# Nanobody substitutions against a DUF951 protein

A lone tryptophan sits among the arginines, leucines and glycines of a site built from strands and loops. The site belongs to our target, a DUF951 domain-containing protein from Bacillota, and the binder is a 118-residue nanobody.

Target sequence: MRAYQKGTVIQMKKPHACGKKEWLILRTGPEIHLRCLGCGQEQWMRRSEFDKRLRRIREEDGRFVSAHAEERSTPLD

Starting nanobody: QWQLVESGGGLVQAGGSLRLSCTASGFTGIISVMGWYRQTAGNEREWVAFITRGGFPHYADSVKGRFTISRDNAKNTVYLQMNSLKPEDTAVYYCATLELYSSSGLSWGQGTPVTVSS

Computed backbone of the complex, before any changes:
Amino acid sequence: MRAYQKGTVIQMKKPHACGKKEWLILRTGPEIHLRCLGCGQEQWMRRSEFDKRLRRIREEDGRFVSAHAEERSTPLD
Amino acid sequence: QWQLVESGGGLVQAGGSLRLSCTASGFTGIISVMGWYRQTAGNEREWVAFITRGGFPHYADSVKGRFTISRDNAKNTVYLQMNSLKPEDTAVYYCATLELYSSSGLSWGQGTPVTVSS
């Protein structure tokens, strides 16, 4: 799993209800606090749930890269 | 200690332009995200735009193509260029920041009013 932090822009596997997949991380910890970059709705989820839904992370150079080293993830990730 | 200082608001006719500025005065850490929200009377603050430390902008659908966000990391300053302004853009505009290594969420400025007359 690639590292992420407060202020990281990420892409989820499934779109939000507004049709957008990109979110801003507002806080990290046992729960992740997020804001949808389509509609601005905030959401909290457990870190374990967030890690399962996370597809891509935006790097410092602006590229979106896969959050997971392999296409398959373990159930306990 | 440190504070967010906004400027550039005012009264403008529809179709006009304004440029807002916000500086994190006295700040010595790292700001991961800078951006803008806006608020009309009786409503919650609405997200407008964010820009990451790497310079990657994100916009609410209602302002895409009309507003441009930029930042100067050396000055801890974010700008919002607002073009083709509509009466619906009338609001108090708030600067917002995320500090990279703080336990806090968004930090807010005091707001700068923008009025767009028809």

All structures and binding changes here come from computational prediction, not from measurement. Numbering runs sequentially along each chain, with no antibody scheme. Every substitution is in the binder, and each mutant is built on and compared with the template, the best design so far.

## Mutant 1

Is His58→Phe + Leu98→Tyr + Ser104→Asp a stronger or weaker binder than the starting template?

Weaker, by prediction. It puts new aromatic side chains in the binding loops CDR2 and CDR3, and an acid in CDR3. Neither design settles reliably on the target, so contacts cannot explain the difference. The template stays.

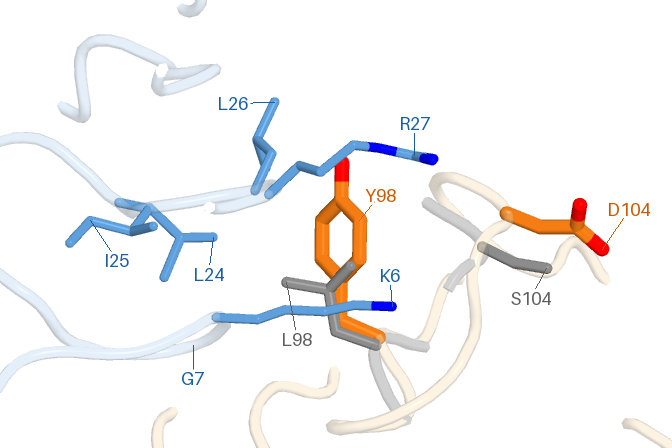
Leu98→Tyr and Ser104→Asp near target Lys6, Leu26 and Arg27, with old side chains gray, new ones orange and target residues blue. Dashes in these pictures mark polar contacts in a single prediction; some don't hold up in repeat predictions, and the text doesn't count them.

## Mutant 2

Would Val33→Ser + Phe50→Asp + Leu98→Ile hurt how the binder sticks?

No, it is predicted to help, and a defined interface appears. In CDR2, binder Asp50 forms a salt bridge with target Arg35, which phenylalanine cannot do. In CDR3, Ile98 rests against target Lys6, Gly7, Leu24 and Leu26, while Ser33 in CDR1 grazes target Leu24. Charge pairing and hydrophobic fit may both contribute. All three substitutions carry forward.

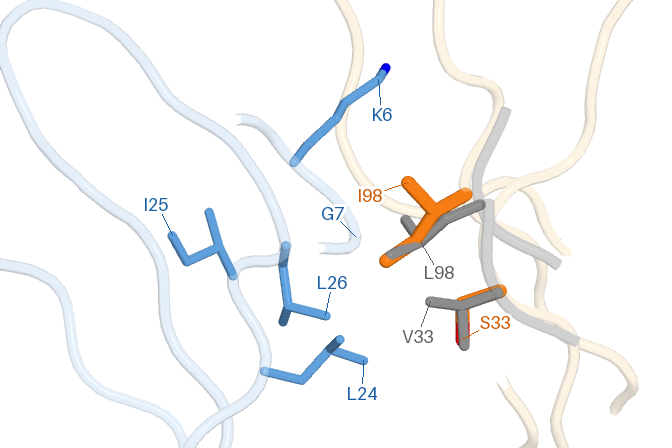
Leu98→Ile and Val33→Ser beside target Lys6, Gly7, Leu24 and Leu26.

## Mutant 3

Would Ser33→Arg + Phe56→Thr + Leu100→Trp strengthen the grip?

No, the modelled grip is far weaker, with no reliable placement. In the template, binder Phe56 lies against target Arg58, Asp61 and Gly62, a surface threonine is probably too small to cover. Binder Ser33 only brushes target Leu24, and binder Leu100 skims target Gln5 and Lys6, so bulkier replacements might also cause crowding.

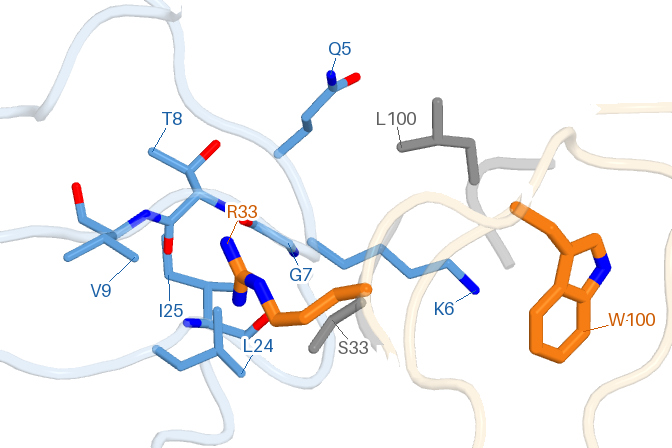
Leu100→Trp and Ser33→Arg laid onto the template's pose, near target Gln5, Lys6 and Leu24.

## Mutant 4

True or false: relative to the template, Ser33→Leu + Asp50→Phe + Ser102→Asp would favor binding.

False; it is predicted to disfavor binding heavily, and no clear complex forms. Restoring phenylalanine at binder position 50 removes the charge that pairs with target Arg35, a likely cost. The other substitutions enlarge the residue beside target Leu24 and alter binder Ser102, which has a backbone hydrogen bond to target Lys6.

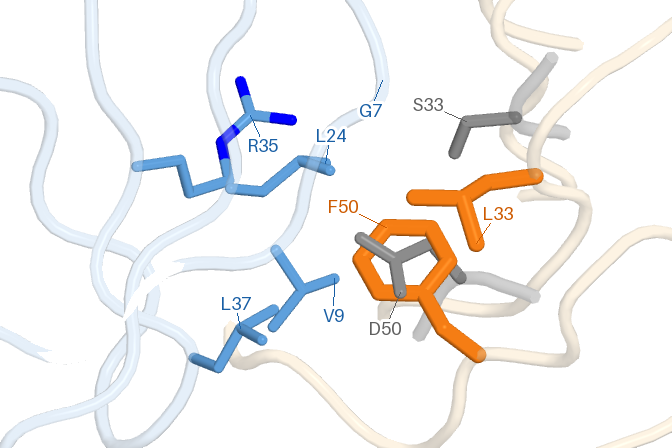
Asp50→Phe and Ser33→Leu with target Leu24, Arg35 and Leu37.

## Mutant 5

Is binding diminished in the Arg53→Tyr + Ile98→Trp mutant?

Yes, predicted binding is greatly diminished, and the binder's position becomes uncertain. Tyrosine cannot replace the salt bridge from binder Arg53 to target Glu60. Tryptophan may also be too large for the spot isoleucine fills against target Lys6, Gly7, Leu24 and Leu26.

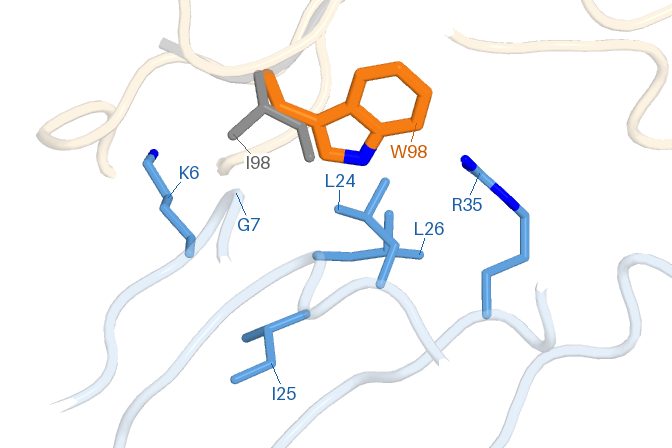
Ile98→Trp laid onto the template's pose, among target Lys6, Gly7, Leu24 and Leu26.

## Mutant 6

Does Tyr59→His + Ser103→Asp + Gly105→Ala make a stronger or weaker binder than the template?

Far weaker, as computed, with no dependable pose. In the template, binder Ser103 has a backbone hydrogen bond to target Arg27. Binder Tyr59 grazes target Leu37 and Gly38, and binder Gly105 grazes target Lys6, Leu26 and Arg27. These modest contacts do not explain so large a loss.

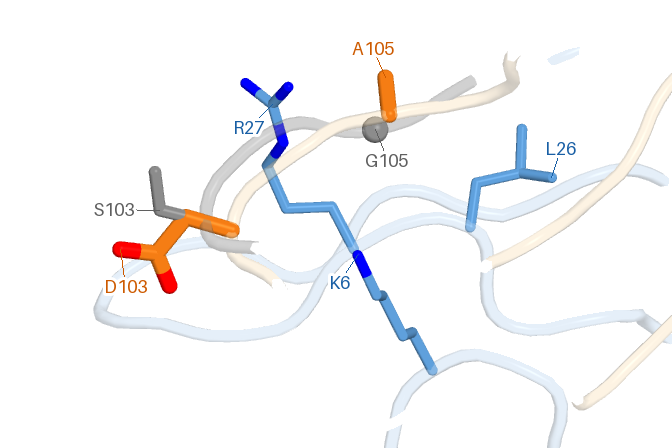
Ser103→Asp and Gly105→Ala near target Lys6, Leu26 and Arg27.

## Mutant 7

Would Arg53→Ala + His58→Phe + Leu106→Met hurt the binder's hold?

Yes, it is predicted to hurt badly, leaving the complex undefined. Alanine gives up the salt bridge to target Glu60. Binder His58 leans on target Leu37 and hydrogen-bonds to target Arg58, and phenylalanine offers a ring without the polar nitrogens. The contact of binder Leu106 with target Leu26 may suffer too.

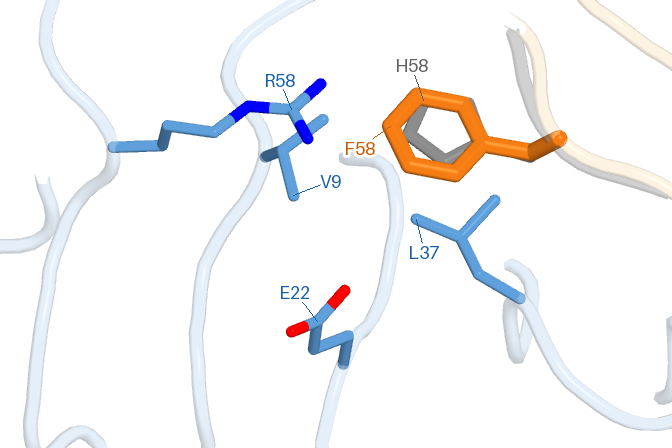
His58→Phe laid onto the template's pose, near target Leu37 and Arg58.

## Mutant 8

Would Arg53→Ser + Phe56→Glu tighten the grip on the target?

No, the predicted grip weakens sharply, and no trustworthy placement remains. CDR2 loses both its positive partner for target Glu60 and its ring against target Arg58, Asp61 and Gly62. The new glutamate could also be repelled by that acidic target loop.

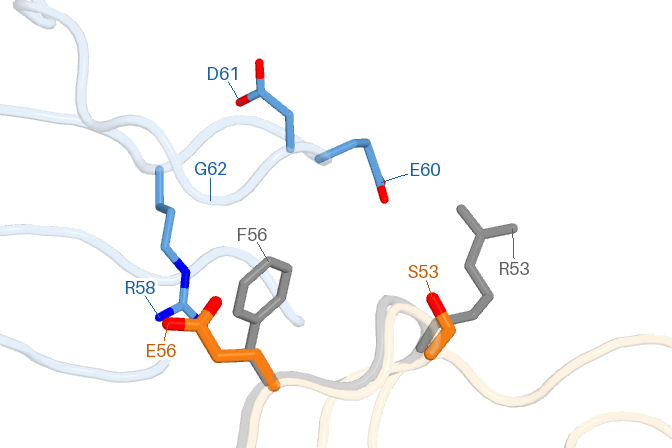
Phe56→Glu and Arg53→Ser laid onto the template's pose, facing target Arg58, Glu60 and Asp61.

## Mutant 9

True or false: Ser32→Leu + Leu100→Arg would favor binding.

True, by a large predicted margin. Where binder Ser32 only brushes target Lys6 and Gly7, leucine settles against Lys6, plausibly using the lysine's long hydrocarbon stem. Binder Arg100 just reaches target Lys6, whereas its predecessor skims Gln5 as well. The contacts point toward position 32, but neither substitution is tested alone. This mutant becomes the template.

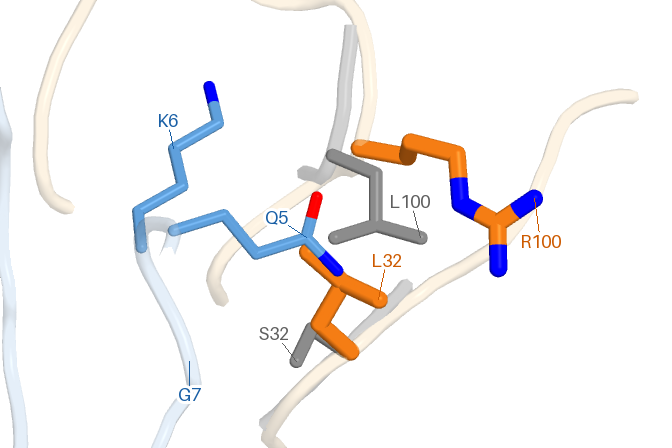
Ser32→Leu and Leu100→Arg beside target Gln5, Lys6 and Gly7.

## Mutant 10

Is binding diminished by Leu32→Glu + Phe56→Ser + Ser103→Tyr?

Yes, severely in the prediction, which yields no settled pose. Two hydrophobic binder residues turn polar: Leu32 against target Lys6, and Phe56 against target Arg58, Asp61 and Gly62. Any attraction between glutamate and the lysine fails to rescue the combination. Tyrosine also adds bulk beside the backbone bond to target Arg27.

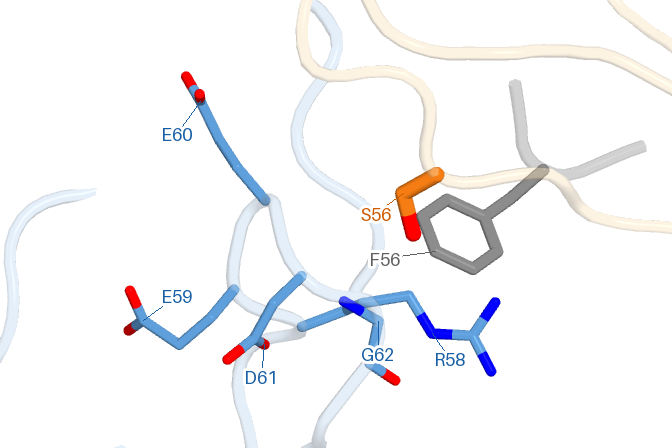
Phe56→Ser with target Arg58, Asp61 and Gly62.

## Mutant 11

Is the Arg100→Glu + Ser102→Gln + Gly105→Lys mutant stronger or weaker than the template?

Much weaker, by prediction, and it cannot be placed with confidence. Binder Arg100 and Ser102 both meet target Lys6 in the template, one lightly and one through a backbone hydrogen bond. Binder Gly105 lies near target Leu26 and Arg27, where lysine might meet charge repulsion.

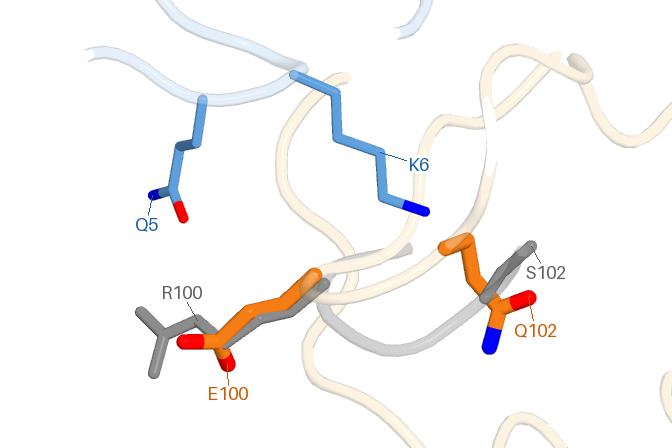
Arg100→Glu and Ser102→Gln laid onto the template's pose, near target Gln5 and Lys6.

## Mutant 12

Would Leu32→Ile + Ser103→Ile hurt how the binder sticks?

Yes, it is expected to hurt greatly, although a defined pose survives. Binder Ile32 rests on target Gly7 instead of Lys6, and binder Tyr37 loses its hydrogen bond to target Glu42. Binder Ile103 keeps the backbone bond to target Arg27. Branching nearer the backbone may suit position 32 poorly, though a cost at 103 remains possible.

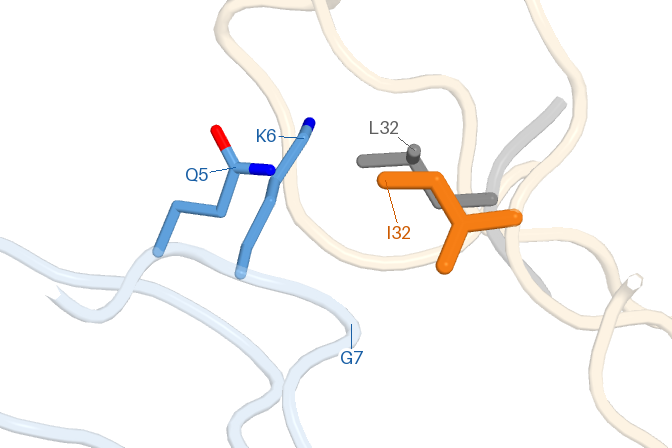
Leu32→Ile beside target Gln5, Lys6 and Gly7.

## Mutant 13

Would Asp50→Lys + Phe56→Met strengthen the binder's hold?

No, the computed hold is far weaker, with no convincing arrangement of the pair. Lysine replaces the acidic partner of target Arg35 with a like charge, probably turning attraction into repulsion. Methionine stays hydrophobic but lacks the flat ring that lies on target Arg58, Asp61 and Gly62.

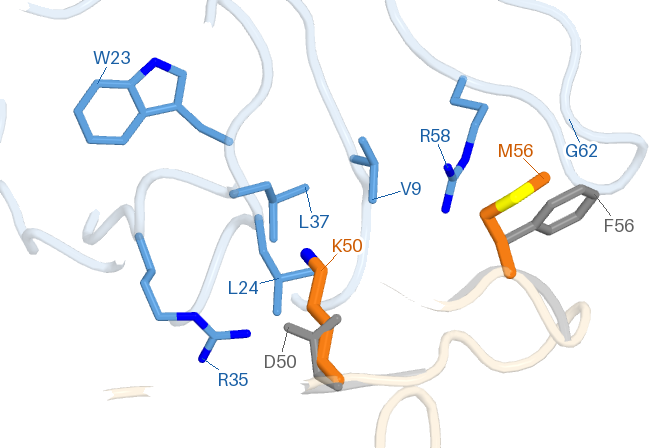
Asp50→Lys and Phe56→Met laid onto the template's pose, with target Arg35, Arg58 and Gly62.

## Mutant 14

True or false: compared with the template, Leu32→Thr + Arg100→Lys + Ser103→Gln would favor binding.

False; predicted binding falls steeply and the pose becomes unreliable. Threonine is shorter and more polar than leucine, so it probably covers target Lys6 less well. Lysine preserves the charge at lightly engaged binder position 100, while glutamine lengthens the residue whose backbone bond reaches target Arg27.

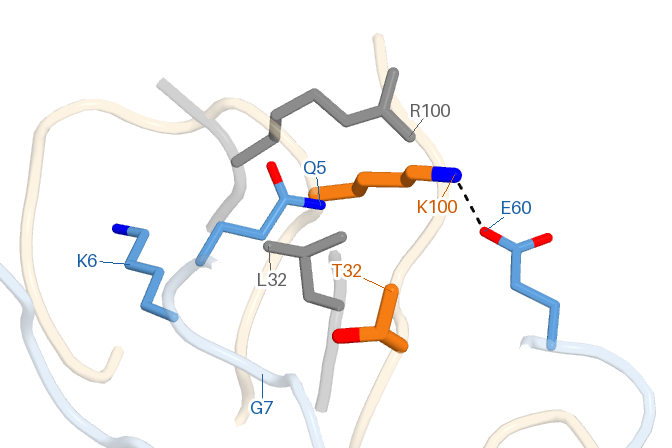
Leu32→Thr and Arg100→Lys near target Gln5, Lys6 and Gly7.

## Mutant 15

Is binding diminished in the Gly54→Ser + Phe56→Ser + Ile98→Leu mutant?

Yes, modelled binding is greatly diminished, though the binder still docks. Binder Ser56 only grazes target Arg58, giving up phenylalanine's contacts with target Asp61 and Gly62. Binder Leu98 keeps target Lys6 and Leu26 but loses Leu24. Position 54 skims target Glu60 either way, so thinner packing is the likelier cause.

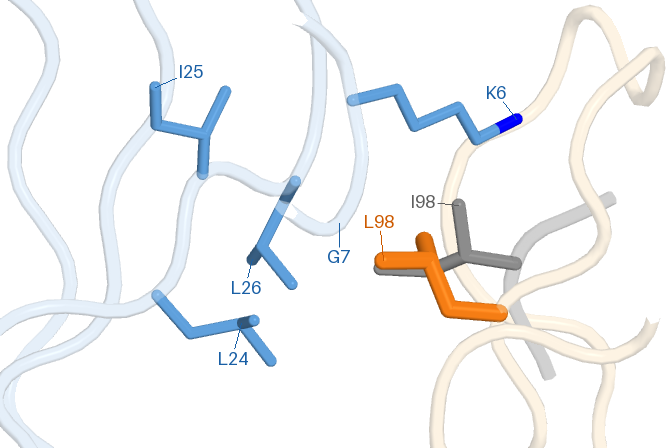
Ile98→Leu among target Lys6, Leu24 and Leu26.

## Mutant 16

Does Leu32→Thr + Ser102→Asp give a stronger or weaker binder?

A far weaker one, as predicted, with no well-defined complex. Both positions engage target Lys6 in the template, binder Leu32 by packing and binder Ser102 through a backbone hydrogen bond. Disturbing that arrangement plausibly costs more than an acid near the lysine can repay.

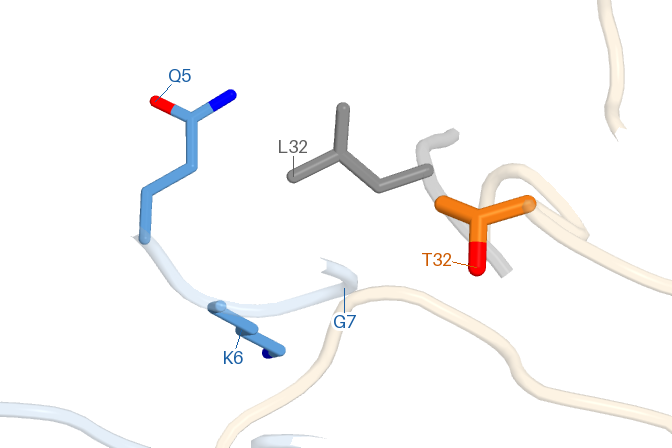
Leu32→Thr with target Gln5, Lys6 and Gly7.

## Mutant 17

Would Ser33→Val + Tyr59→Ser + Gly105→Glu hurt attachment to the target?

No, it is predicted to help. Binder Val33 packs against target Gly7 and Leu24, where serine only brushes Leu24. Glycine's light touch on target Leu26 and Arg27 gives way to binder Glu105 lying along target Arg27 and His33 and hydrogen-bonding to the histidine. Position 59 still grazes target Leu37 and Gly38.

Elsewhere, binder Asp61 gains packing on target Gly38, while binder Tyr37, Ile98 and Leu106 lose contacts with target Glu42, Leu24 and Leu26, respectively. The gains apparently outweigh these losses, and all three substitutions carry forward.

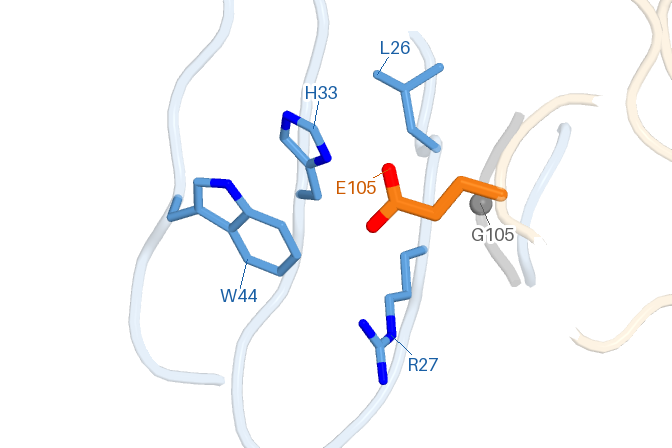
Gly105→Glu beside target Leu26, Arg27, His33 and Trp44.

## Mutant 18

Would Ile98→Asp + Glu99→Leu strengthen the grip?

No, the predicted grip is far weaker and the placement doubtful. Aspartate puts a charge where binder Ile98 rests on target Lys6 and Leu26, probably a poor match for that hydrocarbon surface. Replacing binder Glu99 removes an acid near target Lys6 and may disturb their backbone hydrogen bond.

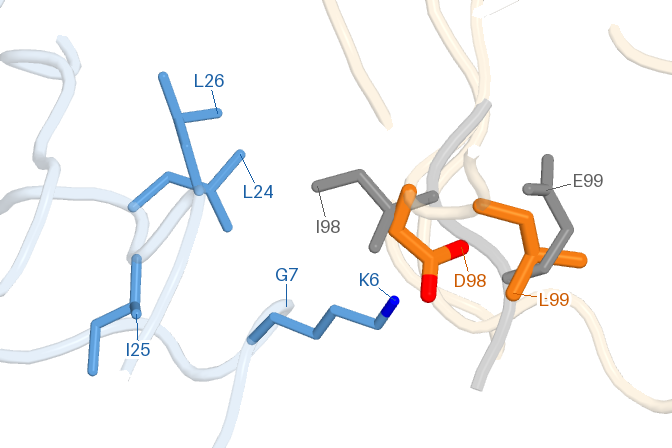
Ile98→Asp and Glu99→Leu laid onto the template's pose, near target Lys6, Leu24 and Leu26.

## What the target wants

The best design is mutant 17, predicted to bind far better than the start. It differs by Ser32→Leu + Phe50→Asp + Tyr59→Ser + Leu98→Ile + Leu100→Arg + Gly105→Glu, with position 33 back at valine.

Final nanobody: QWQLVESGGGLVQAGGSLRLSCTASGFTGIILVMGWYRQTAGNEREWVADITRGGFPHSADSVKGRFTISRDNAKNTVYLQMNSLKPEDTAVYYCATIERYSSSELSWGQGTPVTVSS

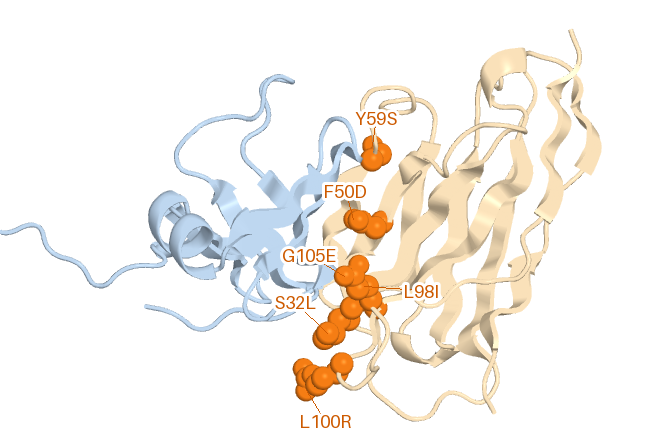
The whole final complex, with the target pale blue, the binder pale orange and side chains that differ from the start as orange spheres.

The predictions favor medium-sized aliphatic side chains over target Lys6, Gly7, Leu24 and Leu26, supplied by binder Leu32, Val33 and Ile98. Binder Glu99 and Ser102 add backbone hydrogen bonds to the same lysine.

They also favor locally matched polar groups: binder Asp50 and Tyr37 at target Arg35, binder Arg53 at target Glu60, and binder Glu105 at target Arg27 and His33. Rings provide further cover. Binder Phe56 lies on target Arg58, Asp61 and Gly62, binder His58 joins target Leu37 and Arg58, and framework Trp47 rests on target Arg35, Leu37 and Gly40.

Because every mutant combines substitutions, rules for single positions remain inferences. With that caution, the predictions favor keeping the acid at binder position 50, the base at 53 and the ring at 56. They argue against polar or beta-branched residues at 32, long side chains at 33, and aromatic or acidic ones at 98.